The target is the ferrous iron transporter FeoA-like domain-containing protein from the Asgard group.

Target sequence: MKQLLLLIDIDENKIVLVKEISAGYKAQRFLADLGIHEGERIRVTKNDVGPVIVEVKGTRVAIGRGLAIKVKVLLEE

Starting nanobody, numbered sequentially along the chain: QVQLQESGGGLVQPGGSLRLSCAASGTGYTLNNMGWYRQAPGKERELVASIDSDNDTIYAESVEGRFTISRDNVKNTLYLQMNSLKPEDTAMYYCRDFDTRSWGQGTQVTVSS

A model of the two together, with the target as the first chain:
């Protein structure tokens, strides 16, 4: 059973599938240029007080919380 | 640390409406990135709606067009207006502060004929 959540809510060391990015074109392009788009799997490496840090294709990316709340993800086991 | 208190739940017939409230308390606290989750019996907690600091909103597909999330920073209160309620909307509804990672205690919504 897969759980629909927001990226801002994902605990560290979890892998999620990006389901939808509900943000404007500019933000979607920014994320896509970093390899973050619908269908991509990413791993949350840090999610505490500051930006959400993810790993996508071996690269660490910092995603501000205002953008992380706009990324729908599915939590994969 | 912020304290979140939900209210407004209850028993309602299908097609009815409810408005949930989530009052936030804490010195100097202002509502920012907020959301509503729900958990039906035997299911995982799921996102219902979220609202960010710019008032941009996201809804679960199952509630879009029927529910409206809003925020009143004068009253430090988050709302969920629920219209055209269906039996499948029956759940415990929780307020979520995404920045402090805080949950409220929940308020029960039961939609039954």
């Amino acid at each position: 059973m897969k759980q629909l959540l927001l990226l801002i809510d994902i605990d560290e060391n979890k892998i999620v599938l990006v389901k939808e990015i509900s943000a404007g074109y500019k933000a979607q392009r920014f994320l896509a240029d970093l390899g973050i788009h619908e269908g991509e799997r990413i791993r949350v490496t840090k999610n505490d007080v500051g930006p959400v840090i993810v790993e996508v294709k071996g690269t660490r990316v910092a995603i501000g919380r205002g953008l992380a709340i706009k990324v729908k993800v599915l939590l994969e086991e | 640390q912020v304290q979140l208190q939900e209210s407004g739940g209850g028993l309602v017939q299908p097609g009815g409406s409810l408005r949930l409230s989530c009052a936030a308390s804490g010195t100097g606290y202002t509502l920012n990135n907020m959301g509503w989750y729900r958990q039906a019996p035997g299911k995982e907690r799921e996102l219902v709606a979220s609202i960010d600091s710019d008032n941009d909103t996201i809804y679960a597909e199952s509630v879009e067009g029927r529910f409206t999330i809003s925020r009143d920073n004068v009253k430090n209160t988050l709302y969920l207006q629920m219209n055209s309620l269906k039996p499948e909307d029956t759940a415990m509804y929780y307020c979520r502060d995404f920045d402090t990672r805080s949950w409220g205690q929940g308020t029960q919504v039961t939609v039954s004929s």

All structures and binding outcomes here are predictions from a modelled interface, not measurements.

## Design 1: F98L

Q: Would swapping F98L in the binder's CDR3 make a stronger or a weaker candidate for binding?

A: Stronger, the prediction suggests. F98 rests against target L6, I8, D9 and I69. Leucine gives up L6 but keeps the rest, along with a backbone hydrogen bond to target R65. Elsewhere, binder I58 reaches target L6 and binder R101 pairs with target D9, while binder D99 loses its salt bridge to R65. A smaller hydrophobic side chain may seat more easily here. This design becomes the template, the best so far and the base for further swaps.

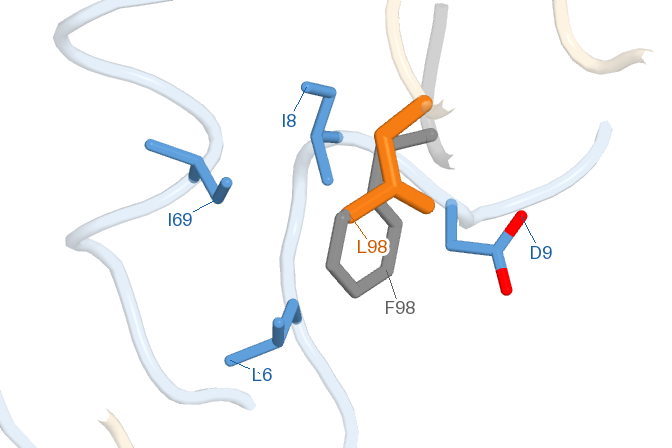
F98L beside target L6, I8, D9 and I69, with the old side chain gray, the new one orange and target residues blue. In every panel, a dashed line is a polar contact in that particular model; the text goes by what most predictions agree on, which may be fewer bonds.

## Design 2: I58R and R101W

Q: Do I58R in CDR2 and R101W in CDR3 weaken binding?

A: Yes, predicted binding drops sharply. In the template, binder I58 touches target L6 and K72, and binder R101 forms salt bridges with target D9 and D11. The variant cannot be placed reliably. Arginine might repel K72, and tryptophan cannot form salt bridges, but the two effects are not separable. The template stays.

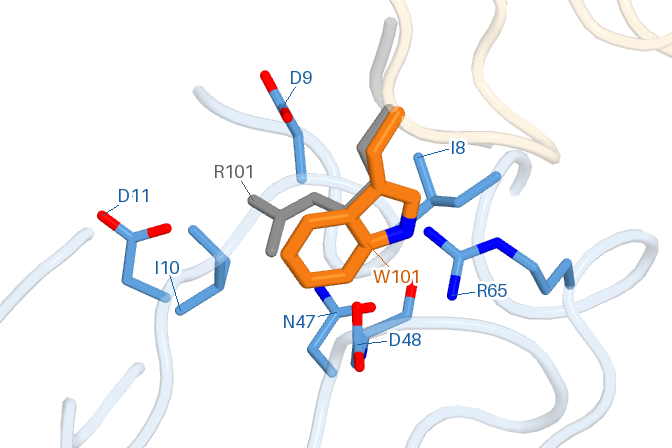
R101W laid onto the template's pose, near target D9, D11, N47 and R65.

## Design 3: R101E

Q: Is binding lost with R101E alone?

A: Yes, it is predicted to decline steeply. No dependable binding arrangement emerges. In this template, binder R101 faces the acidic target residues D9 and D11, so reversing its charge probably turns attraction into repulsion. The template keeps R101.

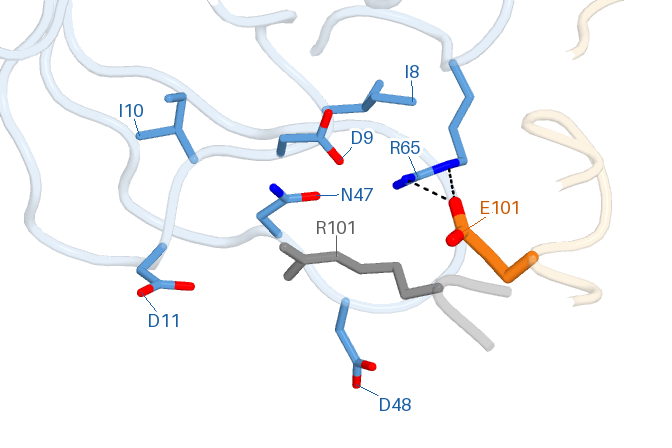
R101E with target D9, D11, N47, D48 and R65.

## Design 4: D52Y

Q: Will D52Y in CDR2 let the binder engage the target more strongly?

A: Yes, more strongly in the model. D52 touches target I69 and forms a salt bridge with target K70. Tyrosine lies against both and hydrogen-bonds to the I69 backbone, which may outweigh the lost charge pair. The whole binder also shifts: its framework L47 gains a backbone hydrogen bond with target L4, while its D56 and L98 lose their bonds to target K70 and R65, respectively. This is the new template.

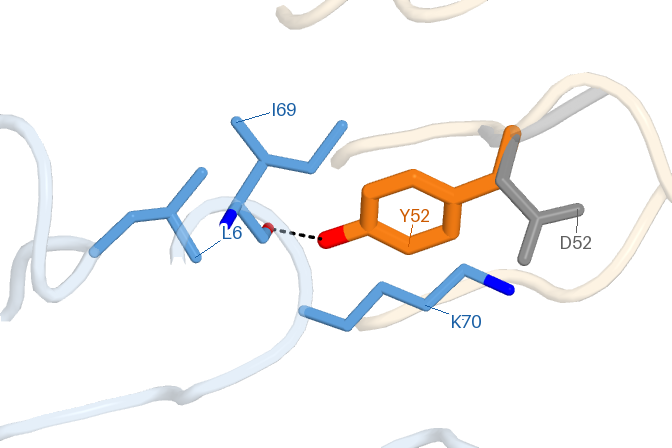
D52Y near target L6, I69 and K70, with the old binder laid onto the new pose.

## Design 5: R96A

Q: Would the R96A variant, altered in CDR3, be a stronger or a weaker binder?

A: Weaker, by prediction. R96 forms a salt bridge with target D9, whereas alanine makes no lasting contact. Binder L47 also parts from target K72. A short, neutral side chain cannot replace the charge pair, which likely explains the cost. R96 stays.

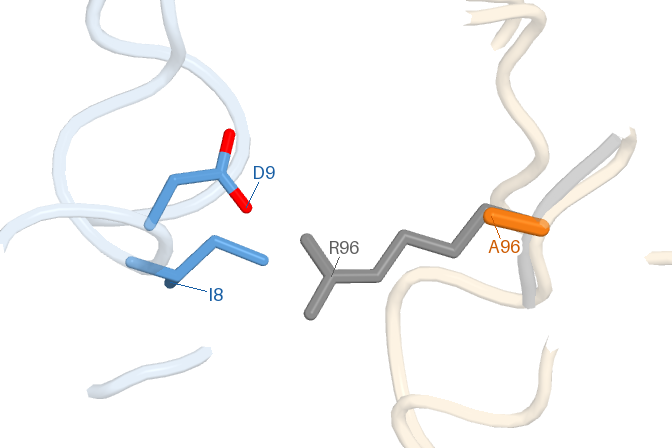
R96A beside target I8 and D9.

## Design 6: Y52L and R101G

Q: Does combining Y52L with R101G weaken binding?

A: Yes, the computed loss is large. Leucine lacks the hydroxyl that Y52 offers the backbone of target I69. Glycine removes a side chain that now hydrogen-bonds to target N47 and D48 and lies against target R65. The variant's placement is uncertain, and either swap could be responsible. Neither is kept.

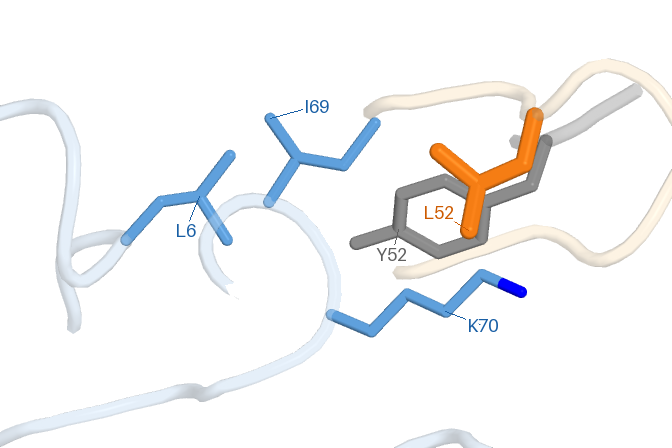
Y52L with target L6, I69 and K70.

## Design 7: Y59F and R101E

Q: Is binding lost with Y59F in CDR2 plus R101E?

A: No, the model predicts a gain. Binder position 59 keeps its backbone hydrogen bond to target K72. Where R101 sits close to the like charge of target R65, glutamate forms a salt bridge with it and touches target I8.

The contrast with design 3 may come from the shift that accompanies D52Y, after which position 101 no longer pairs with target D9 and D11. Still, Y59F may share the credit. Both swaps enter the template.

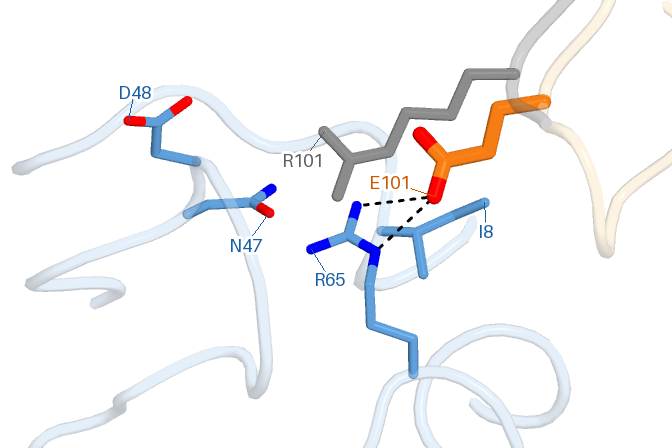
R101E among target I8, N47, D48 and R65.

## Design 8: T57L and L98F

Q: Will T57L in CDR2 and L98F let the binder engage more strongly?

A: No, it is expected to engage far less strongly. T57 only grazes target E20 and S22, and leucine there finds no stable contact. F98 meets target L6 and I69 just as L98 does, but binder E101 loses touch with target I8. The ring may be too bulky, in line with design 1, though T57L could contribute. The template is unchanged.

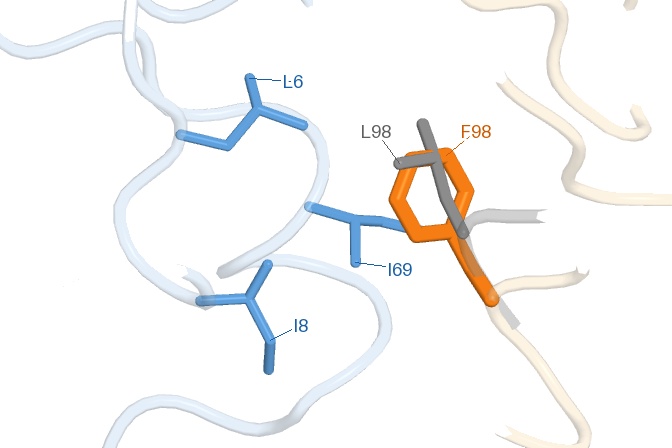
L98F against target L6, I8 and I69.

## Design 9: Y52L and I58E

Q: Would Y52L with I58E give a stronger or a weaker candidate?

A: Much weaker, according to the prediction. In the template, binder Y52 covers target I69 and K70, and binder I58 leans on target S22 and K72. Glutamate might seem a good partner for that lysine, yet no convincing complex forms. Lost CDR2 packing is a plausible cause, although neither swap is tested alone. Both are dropped.

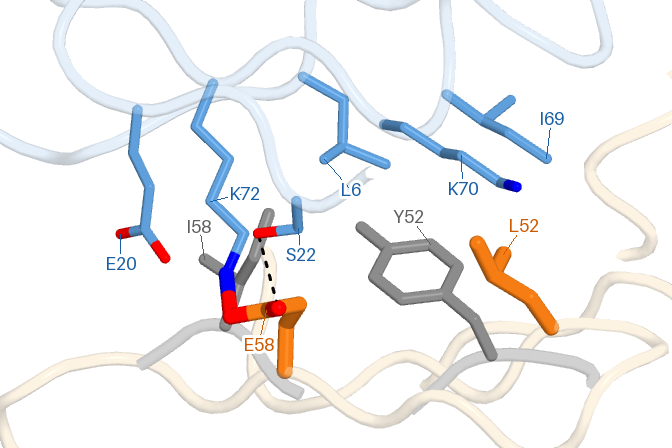
I58E and Y52L near target S22, I69, K70 and K72.

## Design 10: F59Y and E101S

Q: Do F59Y and E101S weaken binding?

A: Yes, greatly, in the model. The backbone bond from binder position 59 to target K72 survives. Serine hydrogen-bonds to target R65, but lacks glutamate's salt bridge and its contact with target I8. This suggests that a neutral partner serves R65 less well than a charged one, though the restored hydroxyl at 59 may also matter. The template keeps F59 and E101.

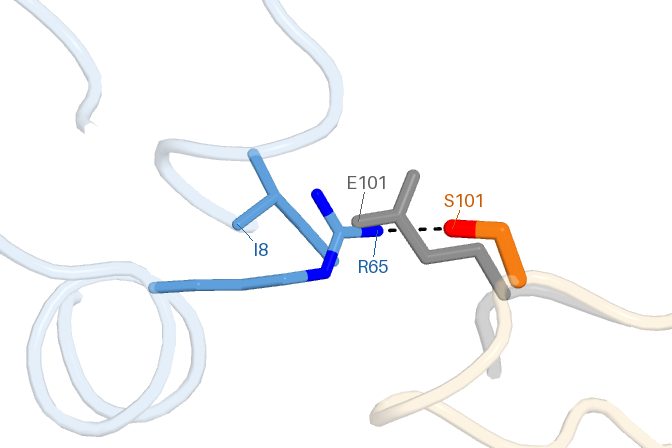
E101S beside target I8 and R65.

## Design 11: F59L and L98T

Q: Is binding lost with F59L and L98T?

A: Yes, computed binding falls a long way. There is no trustworthy structure to read new contacts from. Threonine is shorter and more polar than leucine, so it may cover target L6 and I69 poorly. F59 bonds to target K72 through its backbone, but its ring might help hold that stretch in place. Neither swap carries forward.

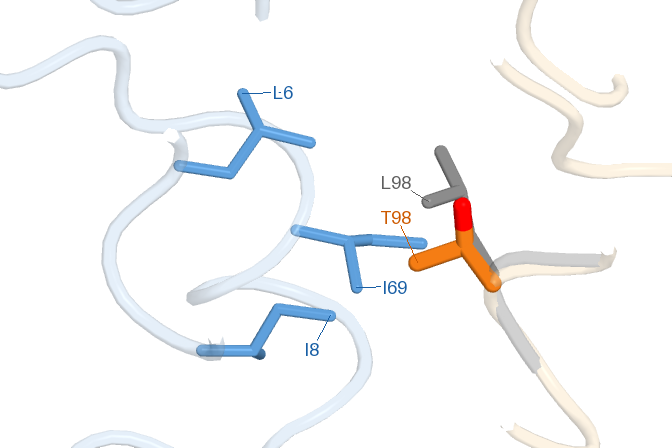
L98T laid onto the template's pose, with target L6, I8 and I69.

## Design 12: Y52F and L98Y

Q: Will Y52F and L98Y let the binder hold the target more strongly?

A: No, far less strongly, the model suggests. Phenylalanine removes the hydroxyl that can bond to the backbone of target I69, while tyrosine puts a large ring where L98 meets target L6 and I69. Either could hurt, but the variant has no clear position on the target to show how. The template stands.

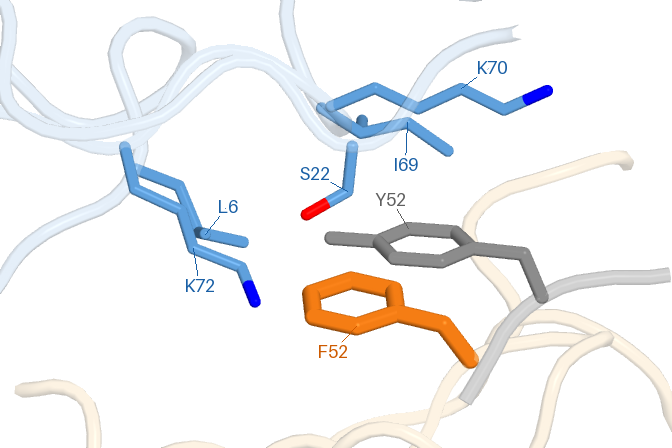
Y52F with target L6, S22, I69, K70 and K72.

## Design 13: Y52F and D56E

Q: Would Y52F with D56E, both in CDR2, make a stronger or a weaker candidate?

A: Weaker, as modelled. F52 lies against target S22, I69 and K70, but the hydrogen bond to the I69 backbone is gone. Binder position 56 only brushes target S22 with either acid. The missing hydroxyl is the more visible explanation, although D56E cannot be ruled out. Both swaps are set aside.

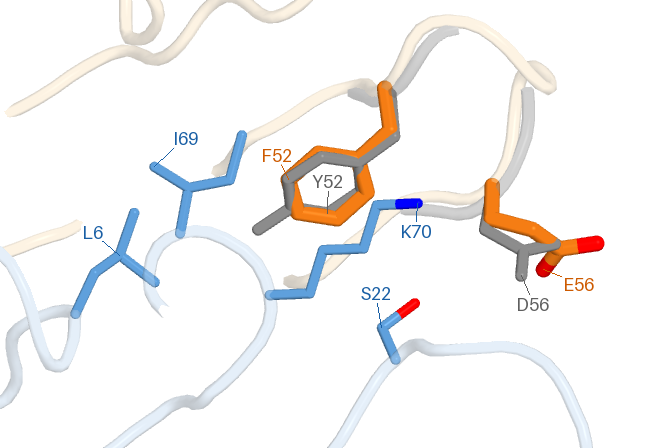
Y52F and D56E near target L6, S22, I69 and K70.

## Design 14: L98Y

Q: Does L98Y by itself weaken binding?

A: Yes, the predicted penalty is large. Tyrosine still touches target L6 and I69, but binder E101 loses its contact with target I8, as in design 8. This single swap strengthens the inference that an aromatic ring fits the site poorly, even when it reaches the same residues as leucine. L98 stays.

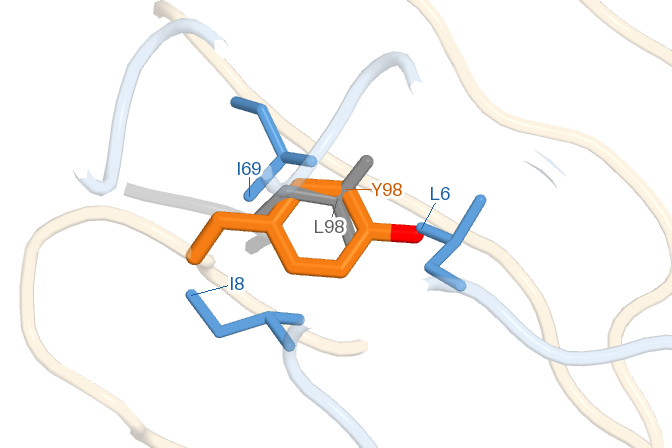
L98Y against target L6, I8 and I69.

## Design 15: L31I and D56G

Q: Is binding lost with L31I in CDR1 and D56G?

A: No, it is predicted to improve. Binder position 31 has no consistent contact with the target before or after, and binder position 56 only skims target S22 in both forms. The contacts do not explain the gain, and neither swap can be credited alone. Both join the template.

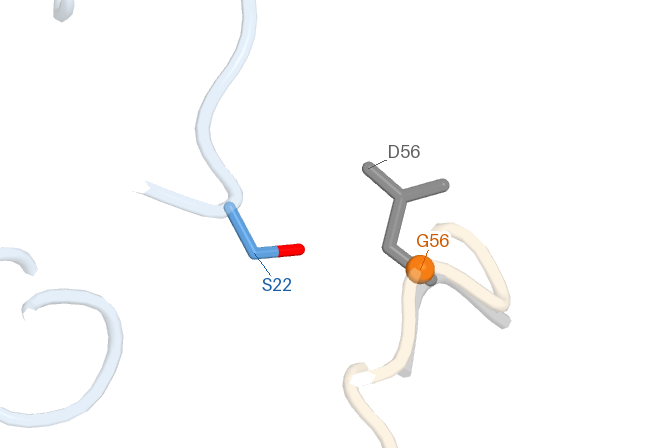
D56G beside target S22.

## Design 16: Y52D

Q: Will Y52D, restoring the starting residue, let the binder engage more strongly?

A: No, much less strongly, by computation. Y52 spreads over target S22, I69 and K70 and bonds to the I69 backbone. With aspartate, the model finds no reliable fit. The chance of a salt bridge to K70 apparently cannot make up for the ring and its hydroxyl, in agreement with design 4. Y52 stays.

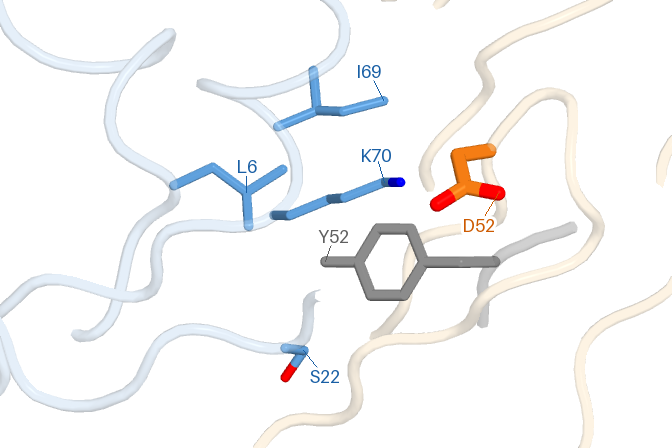
Y52D with target L6, S22, I69 and K70.

## The resulting binder

Design 15 is the best overall and is predicted to bind far better than the starting nanobody, with a confidently modelled interface. It carries L31I, D52Y, D56G, Y59F, F98L and R101E.

Final sequence: QVQLQESGGGLVQPGGSLRLSCAASGTGYTINNMGWYRQAPGKERELVASIYSDNGTIFAESVEGRFTISRDNVKNTLYLQMNSLKPEDTAMYYCRDLDTESWGQGTQVTVSS

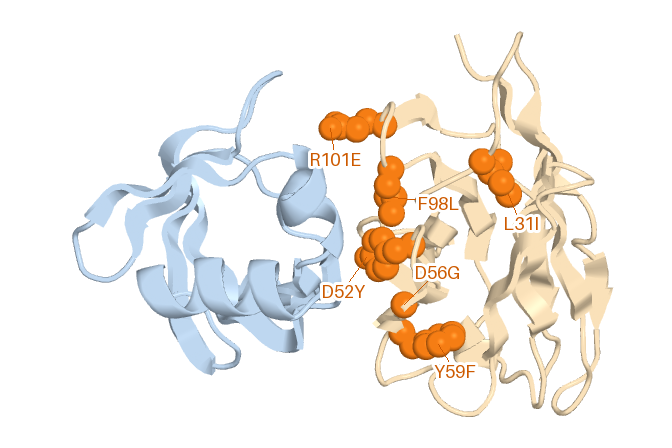
The whole final complex, with the target pale blue, the binder pale orange and side chains that differ from the start as orange spheres.

## What this target wants

The predictions most clearly favor tyrosine at binder position 52, covering target S22, I69 and K70 while bonding to the I69 backbone, and leucine at 98, against target L6 and I69. Around these they favor complementary charges: binder R96 for target D9 and, in the pose adopted with Y52, binder E101 for target R65. The support for E101 comes only from designs that also carry F59.

Binder I58 and the backbone of F59 meet target K72. The framework adds contacts that no swap tests: Y37 with target D9, E44 and R45 with target Q3, L47 with target L4 through L6, and E61 with K72.

The predictions argue against an aromatic ring at binder position 98, aspartate at 52 and alanine at 96. Paired swaps also cast doubt on leucine or phenylalanine at 52, a charge at 58 and threonine at 98. At 101, they suggest matching the charge to the pose, avoiding an acid while that position faces target D9 and D11.